# Mutating a minibinder against ClpS

The target is the ATP-dependent Clp protease adaptor protein ClpS from Prosthecobacter.

Target sequence: MTGSFHGPPQASATPVLPGRPRTAPAEPSLQPDLEPPYHVILHDDDEHTHRYVVNMMMQIFGYDASKGFQIACEVNESGRAIVVTCHKELAEFRVEQIHKYVDELPAANEPGPMKASMEPVE

Starting binder sequence: MREVVEELKRLVREHPEKLESKRFFVDQLEKHIDSDPDPILEAAEILLDEMDADPEFARDPVLRRFKGLVKELVAEYRELRAQ

This is the structural model for those sequences.
Amino acid sequence: MTGSFHGPPQASATPVLPGRPRTAPAEPSLQPDLEPPYHVILHDDDEHTHRYVVNMMMQIFGYDASKGFQIACEVNESGRAIVVTCHKELAEFRVEQIHKYVDELPAANEPGPMKASMEPVE
Amino acid sequence: MREVVEELKRLVREHPEKLESKRFFVDQLEKHIDSDPDPILEAAEILLDEMDADPEFARDPVLRRFKGLVKELVAEYRELRAQ
Repeated sequence: MTGSFHGPPQASATPVLPGRPRTAPAEPSLQPDLEPPYHVILHDDDEHTHRYVVNMMMQIFGYDASKGFQIACEVNESGRAIVVTCHKELAEFRVEQIHKYVDELPAANEPGPMKASMEPVE
Repeated sequence: MREVVEELKRLVREHPEKLESKRFFVDQLEKHIDSDPDPILEAAEILLDEMDADPEFARDPVLRRFKGLVKELVAEYRELRAQ
């Protein structure tokens, strides 16, 4: 039985490359963000309830129930609603979250997830 | 049910600093109750769960009154559907 001294795990998953300065250009932090923010848009499909939309908005975005209901009403009345506006990479993640969302207690005949898209703010 | 809705509207009007986030829900009540009440009553049930989890709705008298009126609204609707 080997000794109880066990160094840090030998999985060096993040090797530091010798000879590369850690302060090599971080100029992206000094440049303004050149990408526009994006709207994440939820689309109506006439198959999902207001309850589904409210729960989804609370679960993904942390909105309160009244805000979730407002979005549900807007989707139903206008066919679409902007649910959040954020930078591109987060917007992509939010679209993915909507496409993967499943209600906590799905019914046997529940339709698949709702559809979302994203578009740049102009 | 009308009396409860009118009191909810009054609370939001008189206490916007506490209840502005609830204004949209309250403003939609008359429209939905008279036509298709199920979506807004489902939202009301979710709102009650949210308010039950928030200690401000037990502590603050205005918020406590608001929650109580929403409970009454849901209860009145359920009674009507049971007839």

Every structure and binding outcome here comes from computation, and none from measurement.

## Ile40 to Asn

What happens when Ile40, in the binder's third helix, becomes Asn?

Prediction: The design ranks far lower than the starting binder, the current lead. Ile40 rests against the target's Phe69, whereas the Asn variant cannot be placed reliably on the target. A polar amide is probably a poor partner for that aromatic ring.

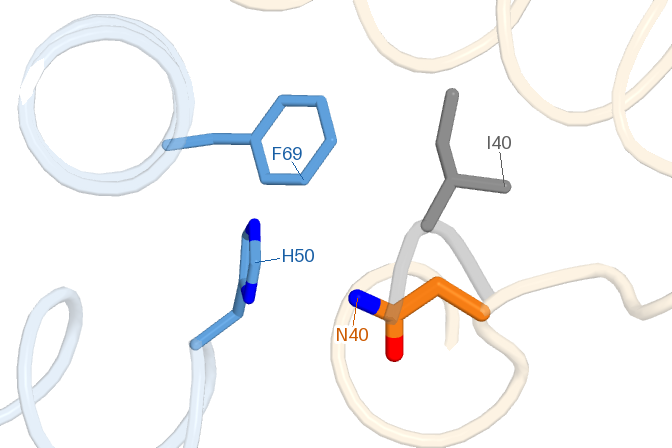
Ile40 to Asn, overlaid on the earlier pose near target His50 and Phe69, with the old side chain gray, the new one orange and target residues blue. Only one of the repeated predictions is pictured each time, with dashes for its possible hydrogen bonds; a bond that most other predictions lack is treated as absent in the text.

## Phe25 to Glu

How does Glu fare in place of Phe25, in the binder's second helix?

Prediction: The mutation is predicted to be very harmful. Phe25 only grazes target Ser66 and Phe69, while Glu hydrogen-bonds to the first and leans on the second. Other contacts form too, but binder Ser21, Glu42 and Ile46 lose theirs with target Ser66, Arg51 and Met58, respectively. The rearrangement may cost more than it gains.

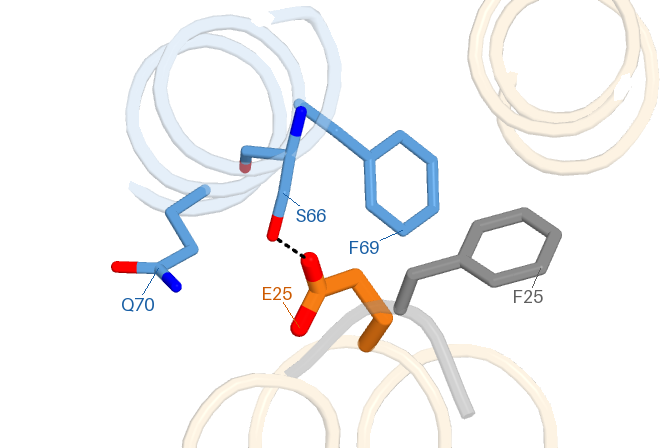
Phe25 to Glu, with target Ser66, Phe69 and Gln70.

## Pro39 to Phe

What if Pro39, in the binder's third helix, becomes Phe?

Prediction: This design ranks far below the current lead. Pro39 sits against target His50, and with Phe no dependable pose emerges. The larger ring may be hard to accommodate in this setting.

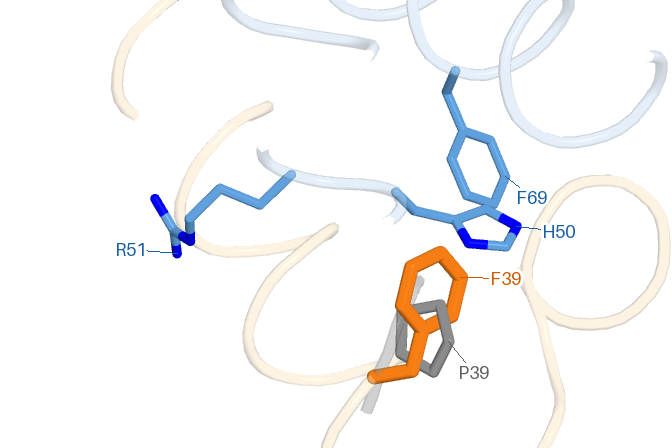
Pro39 to Phe, overlaid on the earlier pose near target His50, Arg51 and Phe69.

## Leu47 to Arg

What does Arg do in place of Leu47, farther along the same helix?

Prediction: It is predicted to be strongly deleterious. Leu47 meets the methyl group of target Ala65, while the Arg design has no convincing bound arrangement. This nonpolar spot likely disfavors a charge.

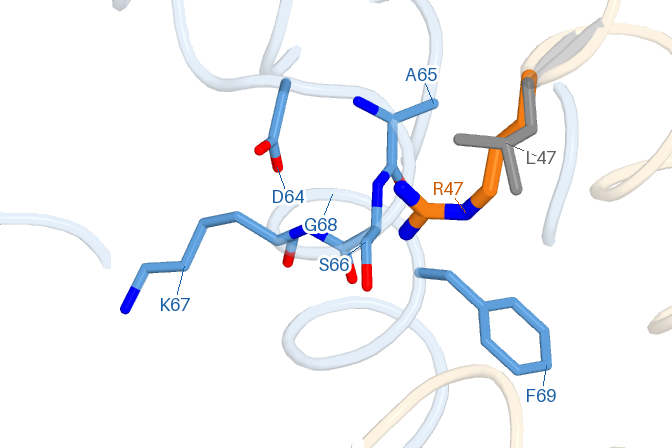
Leu47 to Arg, overlaid on the earlier pose beside target Asp64 through Phe69.

## Glu50 to Asn

How does the binder respond when its Glu50 becomes Asn?

Prediction: It ranks much lower. Glu50 lies against target Asp64 and hydrogen-bonds to the backbone of target Ala65. Asn touches Ala65 but makes no such bond, perhaps because it is shorter, and new contacts from the binder's second helix do not appear to compensate.

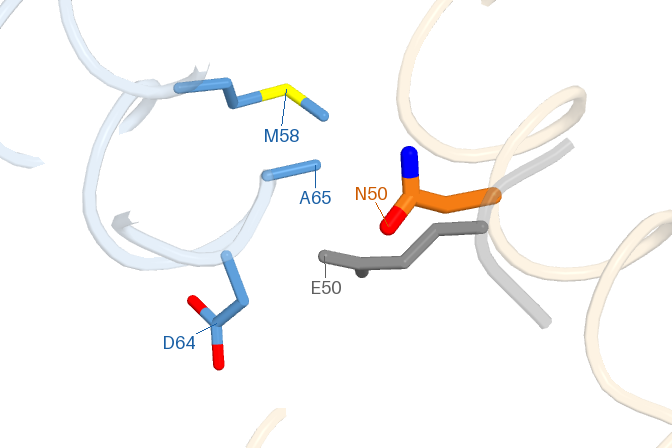
Glu50 to Asn, with target Met58, Asp64 and Ala65.

## Leu47 to Phe

What happens when binder Leu47 becomes Phe?

Prediction: The mutation is predicted to be helpful, and this design becomes the current lead. Leu reaches only target Ala65, whereas Phe spans Ala65, Ser66 and Phe69. Although neighboring contacts are both gained and lost, the likely benefit is a broad, uncharged ring covering more of this patch.

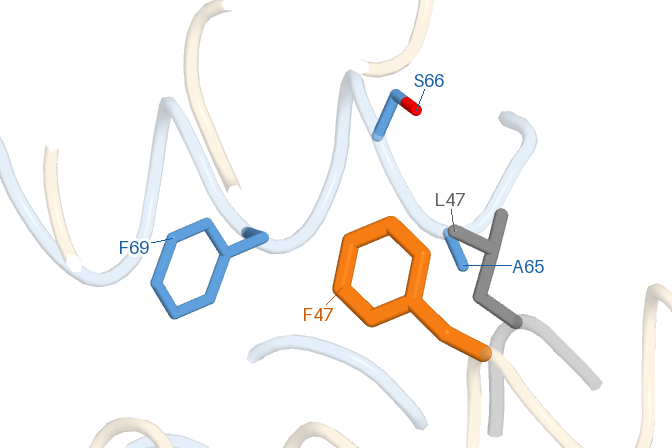
Leu47 to Phe, with target Ala65, Ser66 and Phe69.

## Ala43 to Gln

With Phe47 in place, how does Gln fare at Ala43, one helical turn away?

Prediction: The design ranks far lower. Ala43 tucks against target Phe69, and Gln leaves the binder without a credible pose. There may be too little room for a long, polar side chain.

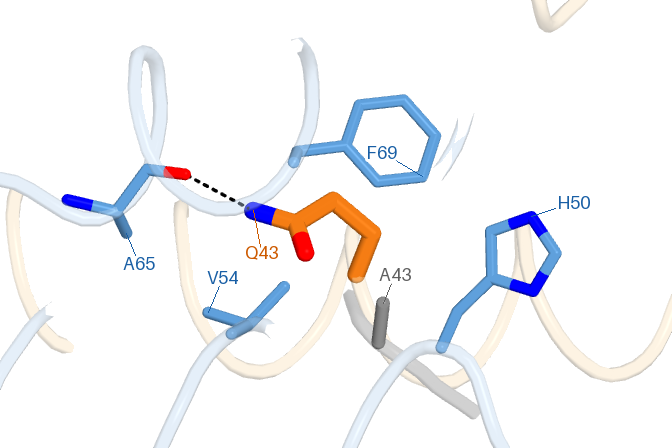
Ala43 to Gln, with target His50, Val54, Ala65 and Phe69.

## Glu50 to Ala

What follows from changing binder Glu50 to Ala?

Prediction: A strongly deleterious effect is expected. Ala removes a negative charge near target Asp64, but it also loses the hydrogen bond to the target's Ala65 backbone and makes no lasting contact. As Asn also lacks that bond, the bond seems to outweigh any repulsion.

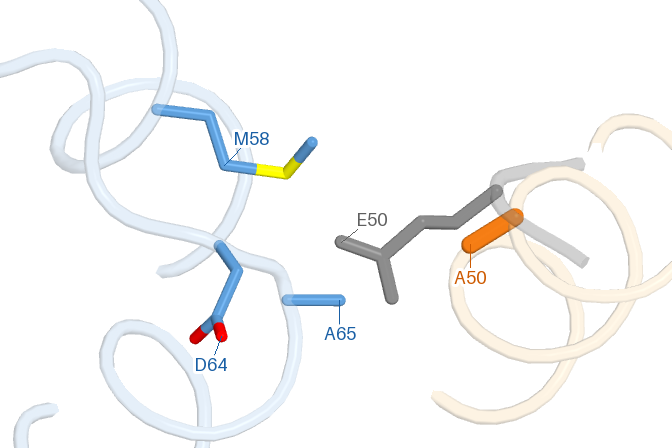
Glu50 to Ala, with target Met58, Asp64 and Ala65.

## Pro39 to Phe

What does changing binder Pro39 to Phe do in the design carrying Phe47?

Prediction: It is predicted to be beneficial, and the current lead now carries both Phe39 and Phe47. Pro touches only target His50, while Phe also reaches Phe69 and Cys73. Binder Glu42 gains hydrogen bonds to the target backbone at His50 and Arg51, though binder Ile40 leaves Phe69 and Glu45 loses its salt bridge to Arg51.

The same mutation ranks far lower alongside Leu47, so its value depends on position 47. Phe47 may settle the helix in a position where the second ring fits.

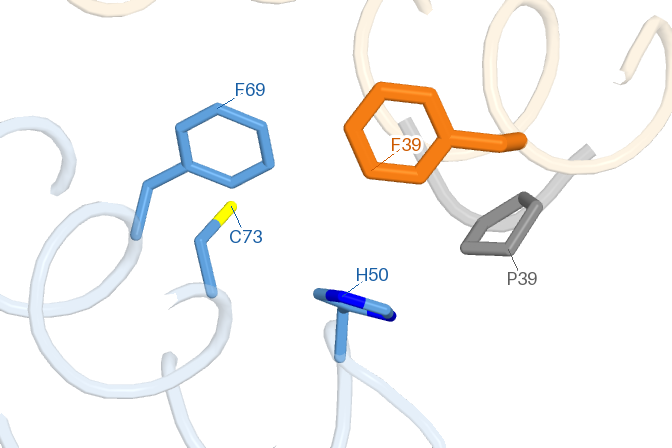
Pro39 to Phe, with target His50, Phe69 and Cys73.

## Phe24 to Gln

How does Gln fare at Phe24, in the binder's second helix?

Prediction: The design falls far below the current lead in rank. Phe24 covers target Phe69, Gln70 and Cys73, but Gln keeps only Gln70, and binder Phe39 also slips off Cys73. New hydrogen bonds to target Glu77 and Thr49 apparently cannot replace this nonpolar packing.

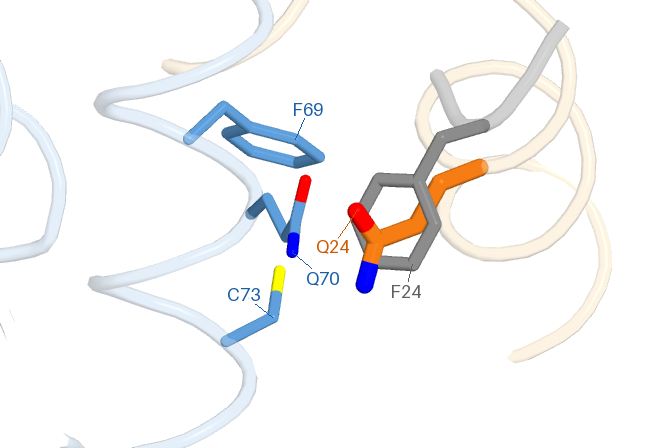
Phe24 to Gln, with target Phe69, Gln70 and Cys73.

## Phe25 to Arg

What if binder Phe25 becomes Arg?

Prediction: The mutation is predicted to be very harmful. Phe25 only brushes target Phe69, whereas Arg presses on Ser66 and Phe69, and binder Phe47 loses its whole patch. Like Glu here, Arg touches the target more yet seems to unsettle other contacts.

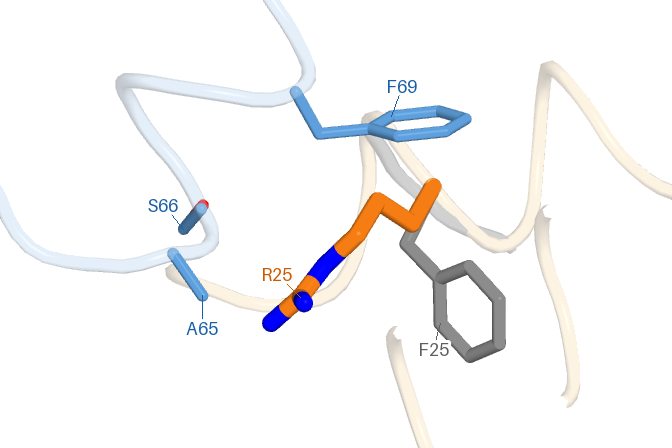
Phe25 to Arg, with target Ala65, Ser66 and Phe69.

## Phe24 to Tyr

What is the effect of changing binder Phe24 to Tyr?

Prediction: It is predicted to be neutral, and the current lead keeps Phe. Tyr covers the same target residues, Phe69, Gln70 and Cys73, suggesting that the ring does the work and the hydroxyl is simply tolerated.

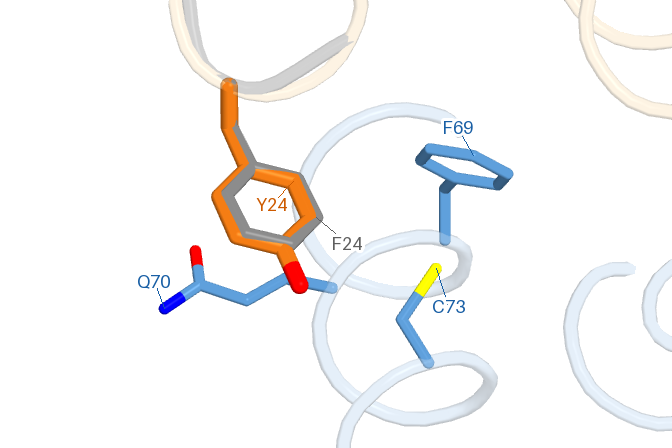
Phe24 to Tyr, with target Phe69, Gln70 and Cys73.

## Glu45 to Trp

How does Trp fare at Glu45, in the binder's third helix?

Prediction: This design ranks far lower. Both side chains make only glancing contact with target Arg51, so the contacts do not explain the drop. Losing a negative charge near that arginine may contribute.

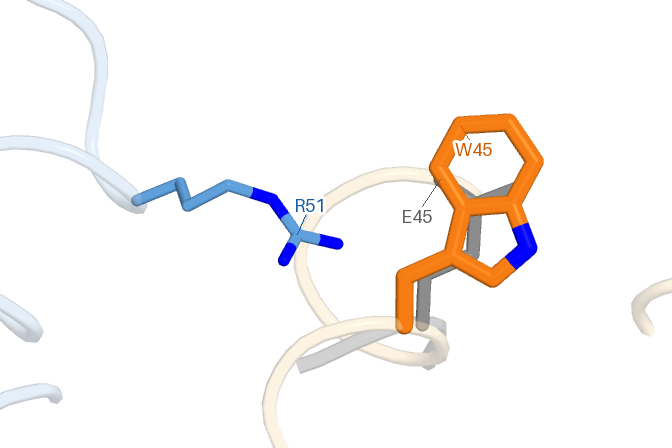
Glu45 to Trp, with target Arg51.

## Phe24 to Ser

What happens when binder Phe24 becomes Ser?

Prediction: The mutation is predicted to be highly deleterious. Ser gives up target Phe69 and Cys73 and scarcely reaches Gln70, probably leaving bare the surface that the ring covers.

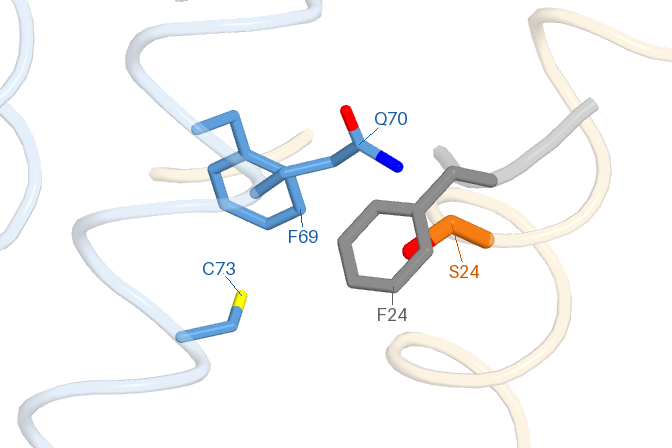
Phe24 to Ser, with target Phe69, Gln70 and Cys73.

## Glu42 to His

What does His do in place of binder Glu42?

Prediction: It ranks the design much lower. Glu42 rests on target His50 and hydrogen-bonds to the backbone of His50 and Arg51, while the new His holds no steady contact. A carboxylate suits exposed backbone amides near the start of a helix, a role His seems unable to fill.

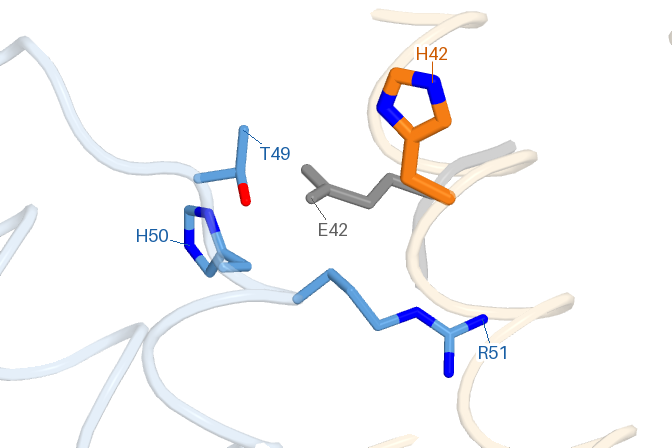
Glu42 to His, with target Thr49, His50 and Arg51.

## Glu45 to Leu

What if binder Glu45 becomes Leu?

Prediction: The mutation is predicted to be harmful, though less so than Trp. The faint contact with target Arg51 gives way to a backbone hydrogen bond, yet the design ranks lower. Both replacements remove the acid, which hints that charge matters even without a salt bridge.

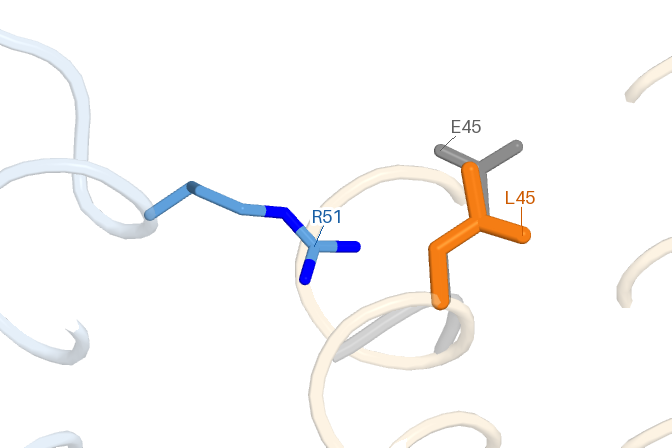
Glu45 to Leu, with target Arg51.

## Ala43 to Arg

How does the binder fare with Arg at Ala43?

Prediction: It ranks far lower. Ala43 fits against target Phe69, but no trustworthy pose is found with Arg. As with Gln, a long, polar side chain probably overfills a tight, nonpolar space.

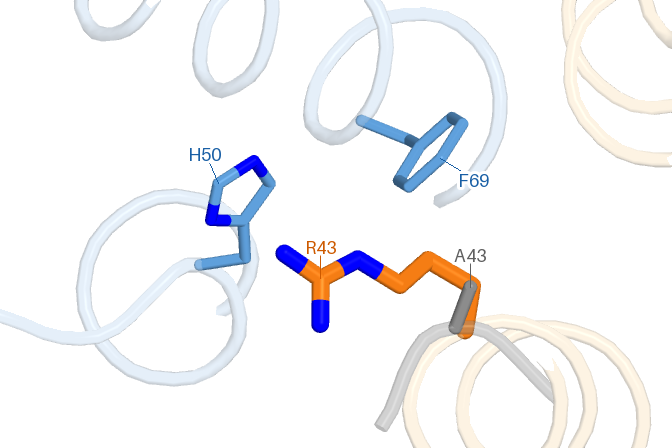
Ala43 to Arg, with target His50 and Phe69.

## Phe24 to Trp

What follows from changing binder Phe24 to Trp?

Prediction: The mutation is predicted to be strongly deleterious. Trp still covers target Phe69, Gln70 and Cys73, but binder Gln28 loses Phe69 and Cys73, and binder Ile46 loses target His50. The larger ring may push its neighbors away from the surface.

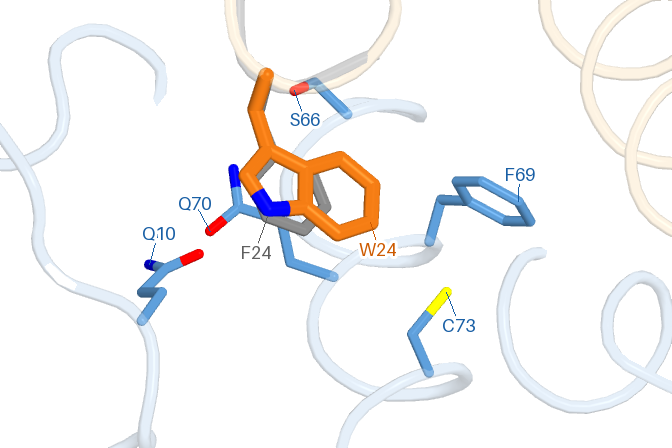
Phe24 to Trp, with the old binder overlaid on the new pose near target Ser66, Phe69, Gln70 and Cys73.

## What this target wants

The best design overall combines Leu47 to Phe with Pro39 to Phe. It ranks far higher than the starting binder, and its interface is predicted with confidence.

Final binder sequence: MREVVEELKRLVREHPEKLESKRFFVDQLEKHIDSDPDFILEAAEIFLDEMDADPEFARDPVLRRFKGLVKELVAEYRELRAQ

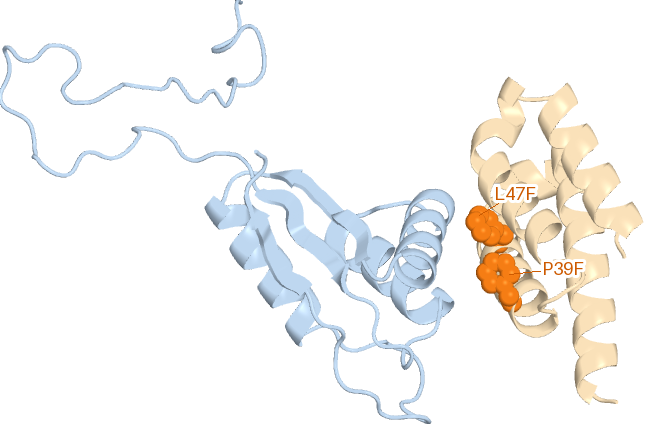
The final complex, with the target pale blue, the binder pale orange and the Phe39 and Phe47 side chains as orange spheres.

The predictions favor surrounding target Phe69 with aromatic rings: Phe or Tyr at binder position 24, Phe at 47 and, once Phe47 is present, Phe at 39. The small Ala is preferred at binder position 43, and Phe at 25 despite its light contact.

Around this core, they favor Glu at binder positions 42 and 50, where it hydrogen-bonds to the target backbone, and at 45, near target Arg51. The final model also has binder Ile46 against target His50, Arg51 and Val54, and salt bridges from binder Lys31 and Asp49 to target Glu77 and Arg51, respectively, though these binder positions are untested.

On the binder, the predictions argue against charge at 25 or 47, long polar side chains at 43, nonpolar replacements at 45, and Gln, Ser or the bulkier Trp at 24. Asn at 40 is also disfavored, at least in the starting design.